# Engineering an antibody Fv against a bacterial cytotoxin

The target is a bacterial cytotoxin, possibly a single domain of it.

Target sequence: MASKDRIRRKLRVPEEVVALIRGCHPQLKRKIKAGLRHILTEPESGKSLKDELEGIKSYRISRFRIIYRISSKQIIDVVAVGPRKTIYEETYRIIKKESNP

The site centers on a helix near the C terminus that displays Glu89, Tyr92, Arg93, Lys96 and Lys97. Around it lie Glu16, an acidic loop bearing Asp51 and Glu52, and the tail residues Asn100 and Pro101.

Starting Fv: VH: DVQLQESGPSLVKPSQTLSLTCSVTGDSVRRGFWSWIRKFPGNRLEYMGYVFSKENTRYNPSLKSRISITRDTSKNQYYLDLNSVTTEDTATYYCANMNLFYWGQGTLVTVSA VL: DIVLTQSPATLSVTPGNSVSLSCRASQSVGNDLHWYQQKSHESPRLLIKYASKRVSGIPSRFRGRGRGTRFRLSINSVETEDFGMYFCQQDRQPPYTFGGGTKLEIK

Backbone model:
Amino acid sequence: MASKDRIRRKLRVPEEVVALIRGCHPQLKRKIKAGLRHILTEPESGKSLKDELEGIKSYRISRFRIIYRISSKQIIDVVAVGPRKTIYEETYRIIKKESNP
Amino acid sequence: DVQLQESGPSLVKPSQTLSLTCSVTGDSVRRGFWSWIRKFPGNRLEYMGYVFSKENTRYNPSLKSRISITRDTSKNQYYLDLNSVTTEDTATYYCANMNLFYWGQGTLVTVSA
Amino acid sequence: DIVLTQSPATLSVTPGNSVSLSCRASQSVGNDLHWYQQKSHESPRLLIKYASKRVSGIPSRFRGRGRGTRFRLSINSVETEDFGMYFCQQDRQPPYTFGGGTKLEIK
Repeated sequence: MASKDRIRRKLRVPEEVVALIRGCHPQLKRKIKAGLRHILTEPESGKSLKDELEGIKSYRISRFRIIYRISSKQIIDVVAVGPRKTIYEETYRIIKKESNP
Repeated sequence: DVQLQESGPSLVKPSQTLSLTCSVTGDSVRRGFWSWIRKFPGNRLEYMGYVFSKENTRYNPSLKSRISITRDTSKNQYYLDLNSVTTEDTATYYCANMNLFYWGQGTLVTVSA
Repeated sequence: DIVLTQSPATLSVTPGNSVSLSCRASQSVGNDLHWYQQKSHESPRLLIKYASKRVSGIPSRFRGRGRGTRFRLSINSVETEDFGMYFCQQDRQPPYTFGGGTKLEIK
């Protein structure tokens, strides 16, 4: 409780991710929101991804994943949220789209 | 900088397996979506599928289990195998990287007895 | 599968006039919609990526617009080298389908 008041982090969530969360079944939506709060508190708790997705972390929620990046000491960027089966391919597509202006 | 080149037979008999190779220079097939697309007579384009890192693949359901897309990172190549072809599989076949919008020149494959 | 419907199937135009080609998606593709030109015996040539971003080297007379399910490609003052097939393609979700195409031909 007390120590997290010294590190004030902002979570940036893309519009497409917000829409996905809003469309989820209520139980899953609550779990995703709880996961986002946990990431804000403990950003290093996610699994560090490798290879073409290096620098990105994955937080598990049942069969879903929250994909995020620690952009600075105070900023966490959500990249994608989705099912485990498809999320890493989707993440790669998003990252390549970002680097293809 | 990135170049893709299709190679393989131009004539395949019905019921056989159509096998094509895409040779890639200027980028590694270890990363990205390495795709096959075909153009039928009459100018219809069909996205056939891709291979993604660690042999993750996705295929157009219209091809069901007839299609296989694989890669060889040591040769920097990826491959199309299409089983049990019929004359309806006659098309120009393209390899492509859809993330970077690179296309090969295309190779015409005729399926005929 | 996301179906892309292009209209018209054929568009006849006198050089110097302007045209607009339509692509409609069966469900939203955001801006993940791309436009290709294909002439006989050539590979598809990317004109517009992500609905509205003209590729380097493509003449400014080509302009794309749209988002979601409705997209258009405009060609201002059509030139003789512009005749050929035009395809839209989505890469929002696999399979990354193509539209049926619009043939742009001389009137």

Binder residues take the prefix H: or L: for the heavy or light chain, and target residues take none. Numbering is sequential along each chain. All structures and binding outcomes here are computed, not measured. Each round alters the working design, the best so far, and because changes come in pairs, their individual effects can only be inferred.

## Round 1: H:Gly32Ala and L:Tyr50Thr

H:Gly32Ala and L:Tyr50Thr are evaluated for their effect on binding, and the prediction is strongly unfavorable. In the starting design, the backbone of H:Gly32 hydrogen-bonds to Tyr92, and L:Tyr50 lies against Lys97. The variant cannot be placed reliably, so its contacts are unknown. An added methyl may crowd the heavy-chain loop, while threonine may be too short to cover the lysine.

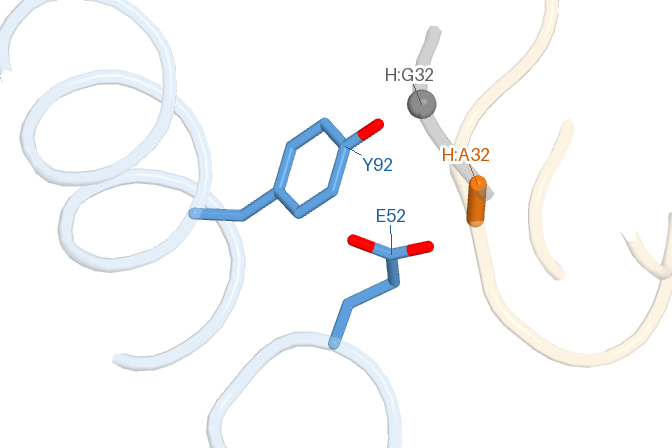
H:Gly32Ala, with the old residue in gray, the new in orange, and target Glu52 and Tyr92 in blue. Each close-up shows one of several predicted models, with close polar atoms joined by dashes; the text follows the consensus of the predictions, so the two can differ.

## Round 2: L:Asn31Asp and L:Asp32Glu

With L:Asn31Asp and L:Asp32Glu, the binder's predicted hold loosens. Both original residues engage Lys97, L:Asn31 by a hydrogen bond and L:Asp32 by a salt bridge. More negative charge looks attractive here, yet no dependable structure emerges. Possibly the longer glutamate misplaces its carboxylate. The starting design stays.

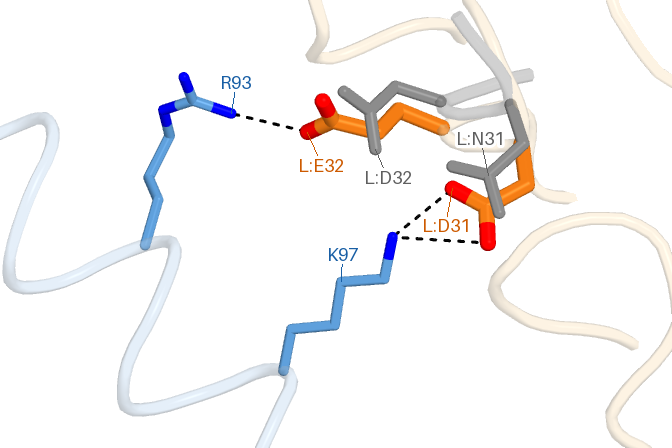
L:Asn31Asp and L:Asp32Glu beside target Arg93 and Lys97.

## Round 3: H:Ser53Asp and L:Arg92Ser

Carrying H:Ser53Asp and L:Arg92Ser, the modelled complex appears far less stable than the working design. H:Ser53 hydrogen-bonds to Glu52, while L:Arg92 only grazes Glu16 and Arg93. The new geometry is uncertain, but aspartate could well repel Glu52. Neither change is kept.

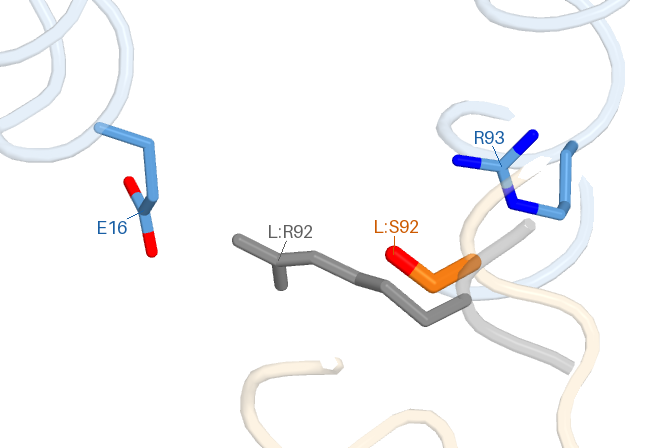
L:Arg92Ser with target Glu16 and Arg93.

## Round 4: H:Asn99Thr and L:Lys53Arg

Engineered into the working design, H:Asn99Thr and L:Lys53Arg tighten predicted binding. Threonine rests against Lys96, as asparagine does. L:Lys53 leans on Pro101, whereas arginine hydrogen-bonds to the backbone of Asn100, and elsewhere H:Phe52 gains contact with Tyr88. The far-reaching guanidinium group may suit the tail's exposed backbone. Both changes are carried forward.

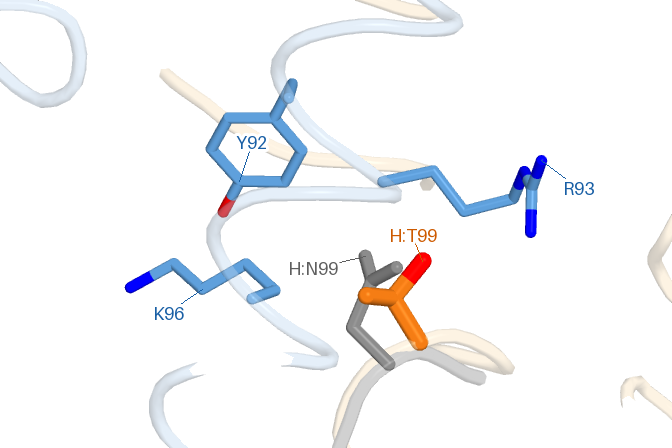
H:Asn99Thr with target Tyr92, Arg93 and Lys96.

## Round 5: H:Phe52Tyr and H:Asn56Pro

H:Phe52Tyr with H:Asn56Pro is estimated to diminish binding greatly. H:Phe52 nestles among Tyr88, Glu89 and Tyr92, while H:Asn56 hardly reaches Glu89. The variant has no trustworthy placement. The added hydroxyl may lack room, or proline may distort the loop, and the pair is dropped.

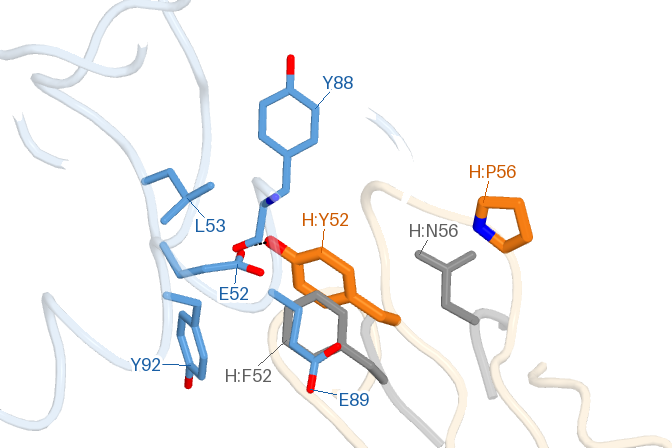
H:Phe52Tyr and H:Asn56Pro with target Glu52, Tyr88, Glu89 and Tyr92.

## Round 6: H:Phe33Trp and L:Tyr50Thr

The variant with H:Phe33Trp and L:Tyr50Thr shows a large loss in computed affinity. The original rings cover the helix, H:Phe33 at Glu89 and Tyr92 and L:Tyr50 at Lys97. The new contacts are unresolved, though tryptophan may be too bulky. L:Tyr50Thr also accompanies the loss in round 1, which makes it suspect without isolating it.

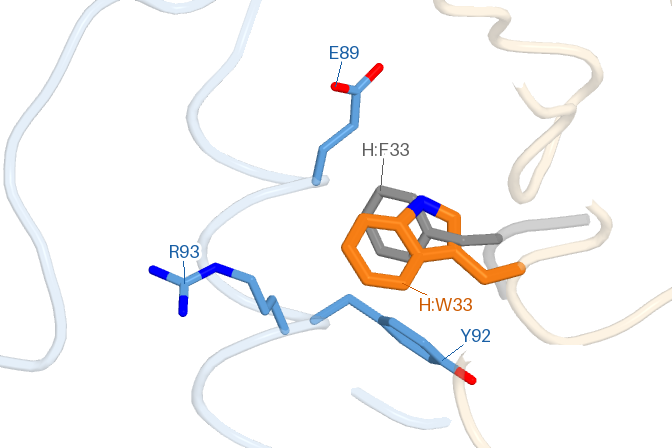
H:Phe33Trp, laid onto the earlier design's pose, with target Glu89, Tyr92 and Arg93.

## Round 7: H:Phe33Met and L:Arg92Lys

For H:Phe33Met with L:Arg92Lys, the predicted effect on binding is favorable. Flexible methionine preserves the packing against Glu89 and Tyr92. L:Arg92 sits near the like-charged Arg93, whereas lysine forms a salt bridge with Glu16 and a backbone hydrogen bond to Arg93, plausibly trading repulsion for attraction.

Elsewhere, the H:Gly32 backbone and H:Phe52 engage Glu52, and H:Arg58 bonds to the Lys85 backbone, although H:Tyr50 loses its hydrogen bond to Glu89. Both changes join the working design.

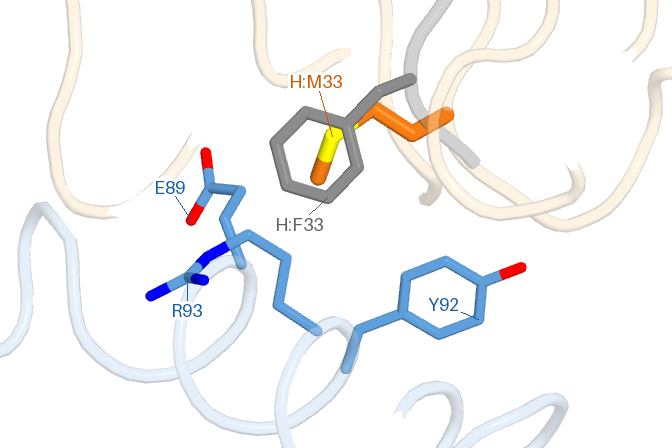
H:Phe33Met with target Glu89, Tyr92 and Arg93.

## Round 8: H:Gly32Leu and H:Phe101Tyr

With H:Gly32Leu and H:Phe101Tyr, the modelled hold loosens sharply. H:Gly32 bonds to Glu52 through its backbone, while H:Phe101 merely brushes Asn100. No reliable complex results, and as in round 1, the loop may have no space for a side chain in place of glycine.

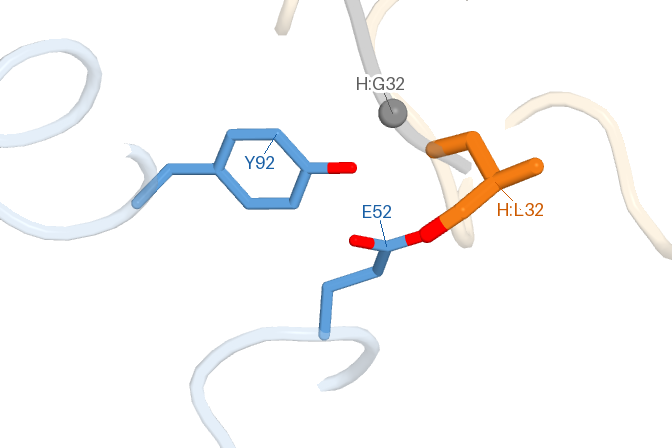
H:Gly32Leu with target Glu52 and Tyr92.

## Round 9: H:Asn56Ser and H:Leu100Gln

Carrying H:Asn56Ser and H:Leu100Gln, the predicted complex appears about as stable as the working design. Serine turns a marginal contact with Glu89 into a hydrogen bond. Glutamine, like leucine, skims Lys96, and it also grazes Tyr92. The new bond may do little more than replace one to water. The pair is not adopted.

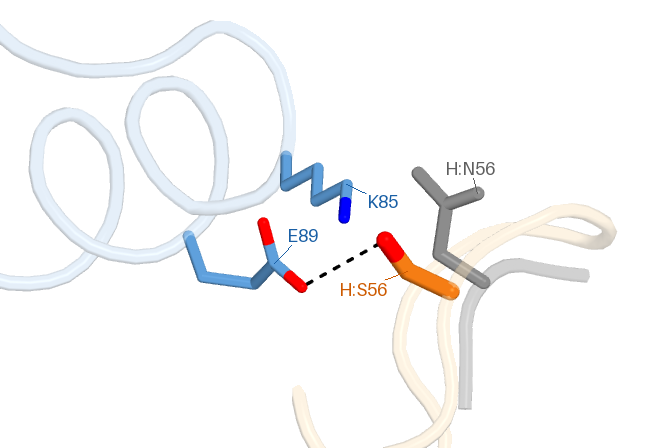
H:Asn56Ser with target Lys85 and Glu89.

## Round 10: H:Leu100Trp and L:Asn31Trp

Built into the working design, H:Leu100Trp and L:Asn31Trp greatly weaken predicted binding. H:Trp100 packs against Lys96 and Asn100, more contact than leucine offers. However, L:Trp31 gives up the hydrogen bond to Lys97 and finds no lasting partner. The added packing apparently cannot offset the lost polar contact or the extra bulk.

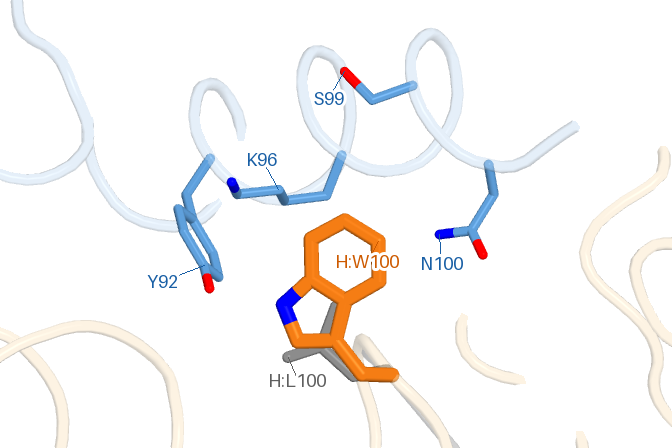
H:Leu100Trp with target Tyr92, Lys96 and Asn100.

## Round 11: H:Asn56Phe and L:Arg53Gln

The calculation estimates that H:Asn56Phe and L:Arg53Gln diminish binding. Phenylalanine remains peripheral, near Lys85 and Glu89. L:Arg53 by now only skirts Lys97 and Asn100, and glutamine is similarly loose beside Asn100 and Pro101. Nearby L:Lys49 loses its hydrogen bond to the Pro101 backbone, so the cost may be indirect.

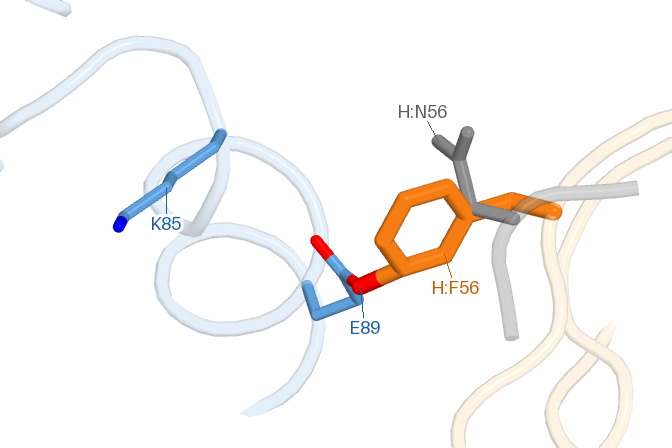
H:Asn56Phe with target Lys85 and Glu89.

## Round 12: H:Ser53Gly and L:Asp32Gly

The variant with H:Ser53Gly and L:Asp32Gly shows a steep fall in predicted affinity. Neither glycine keeps a steady contact. H:Ser53 has only a light touch on Glu52 to lose, so removal of the salt bridge from L:Asp32 to Lys97 seems the likelier cause. Added loop flexibility may contribute.

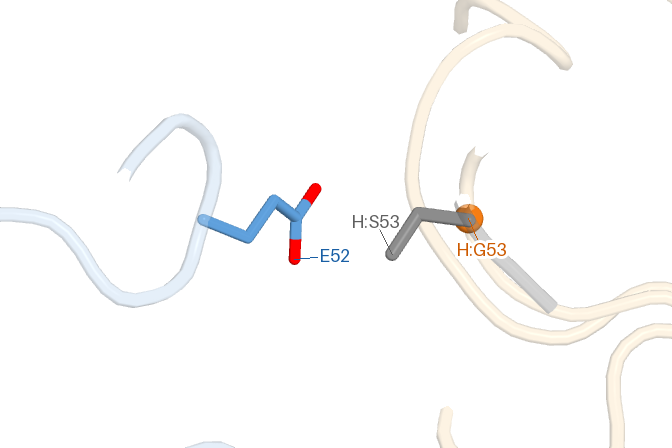
H:Ser53Gly with target Glu52.

## Round 13: H:Ser53Asn and H:Arg58Gly

H:Ser53Asn and H:Arg58Gly are evaluated together, and the computed call is neutral. Asparagine stays at the fringe of Asp51 and Glu52. Glycine forfeits the bond to the Lys85 backbone, but H:Tyr50 regains its hydrogen bond to Glu89, perhaps compensating. The working design stands.

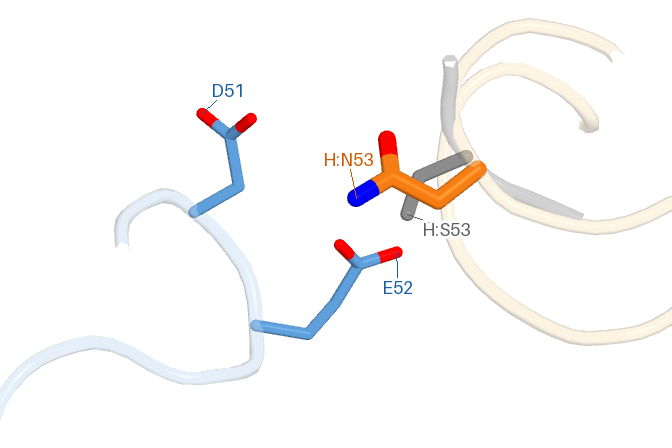
H:Ser53Asn with target Asp51 and Glu52.

## Round 14: H:Arg31Tyr and L:Lys49Ser

With H:Arg31Tyr and L:Lys49Ser, the predicted hold is essentially unchanged. Tyrosine loses arginine's salt bridge to Asp51 but lies against both Asp51 and Glu52. Serine gives up lysine's hydrogen bonds to Asn100 and the Pro101 backbone. The contacts do not explain why this costs so little, which cautions against blaming round 11 on the Pro101 bond alone. Neither change is retained.

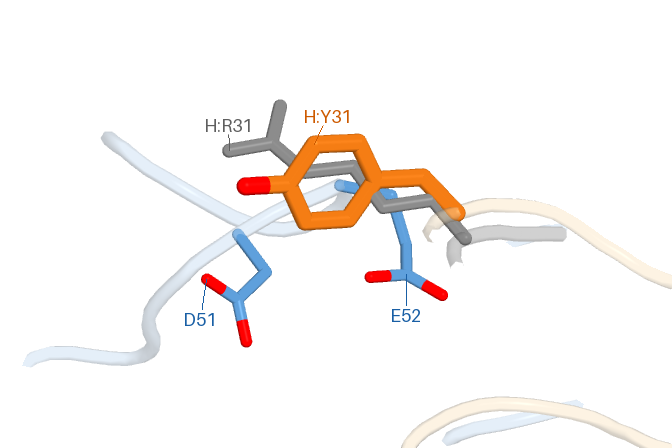
H:Arg31Tyr with target Asp51 and Glu52.

## Round 15: H:Tyr50Ser and L:Arg53Ser

Carrying H:Tyr50Ser and L:Arg53Ser, the modelled complex appears less stable than the working design. H:Ser50 loses tyrosine's packing against Glu89, although L:Tyr96 picks up a hydrogen bond to that residue. L:Ser53 only brushes Pro101, and L:Lys49 again releases the Pro101 backbone. The serines may simply be too short for these positions.

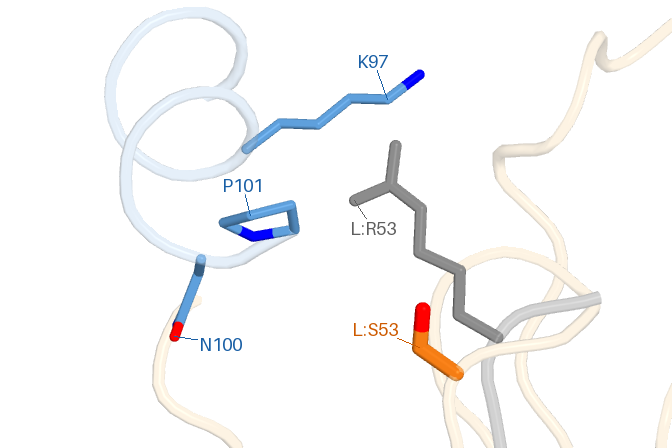
L:Arg53Ser with target Lys97, Asn100 and Pro101.

## Round 16: L:Asn31Asp and L:Tyr96Phe

Introduced into the working design, L:Asn31Asp and L:Tyr96Phe tighten predicted binding. Aspartate converts the hydrogen bond with Lys97 into a salt bridge. Phenylalanine keeps tyrosine's packing against Arg93, and H:Tyr50 recovers its bond to Glu89. Both changes are kept. Since L:Asn31Asp also appears in round 2, that loss may stem from L:Asp32Glu, although the surrounding sequence differs.

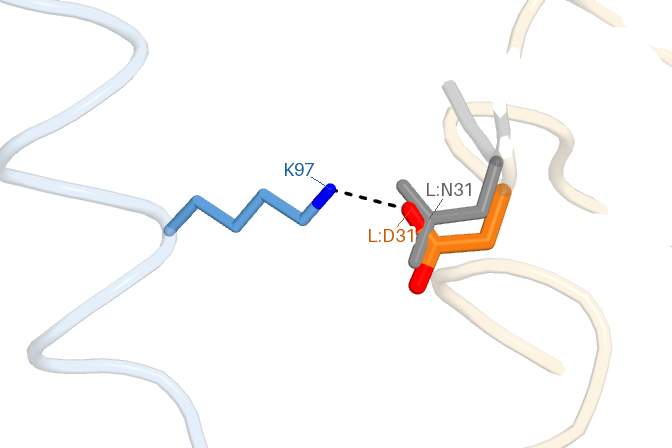
L:Asn31Asp with target Lys97.

## The resulting design

The best design combines H:Phe33Met, H:Asn99Thr, L:Asn31Asp, L:Lys53Arg, L:Arg92Lys and L:Tyr96Phe. It is predicted to bind far better than the starting Fv, with moderate confidence in the modelled interface.

Final Fv: VH: DVQLQESGPSLVKPSQTLSLTCSVTGDSVRRGMWSWIRKFPGNRLEYMGYVFSKENTRYNPSLKSRISITRDTSKNQYYLDLNSVTTEDTATYYCANMTLFYWGQGTLVTVSA VL: DIVLTQSPATLSVTPGNSVSLSCRASQSVGDDLHWYQQKSHESPRLLIKYASRRVSGIPSRFRGRGRGTRFRLSINSVETEDFGMYFCQQDKQPPFTFGGGTKLEIK

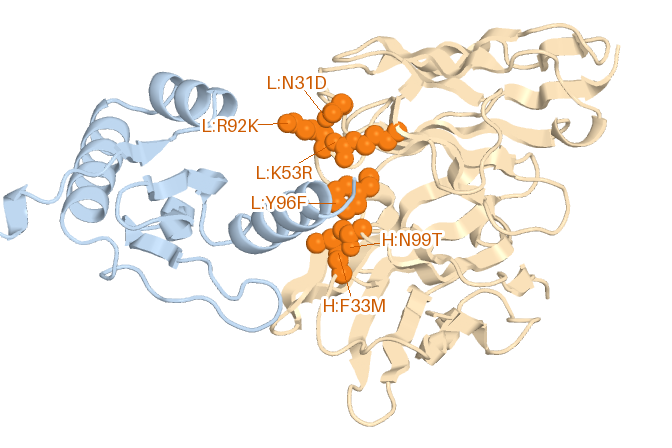
The whole final complex, with the target in pale blue, the binder in pale orange and the changed side chains as orange spheres.

## What this target wants from a binder

The predictions favor matched charges around a closely packed helix. Lys97 is best met by aspartates at L:31 and L:32 and the ring of L:Tyr50. Lysine at L:92 pairs with Glu16, while Glu89 takes polar partners in H:Tyr50, H:Asn56 and H:Arg58. Along the helix, the favored packing comes from H:Met33 and H:Phe52 at Glu89 and Tyr92, L:Phe96 at Arg93, and H:Thr99 at Lys96. Glycine is preferred at H:32, and arginine at L:53 beside the tail.

With the caution that no change is tested alone, the predictions argue against a side chain at H:32, an acid at H:53 facing Glu52, tryptophan at H:33 or L:31, shrinking either chain's Tyr50, and lengthening or removing the acid at L:32. They also disfavor H:Tyr52 combined with H:Pro56. The predicted gains come from modest substitutions that preserve packing while adjusting reach and charge.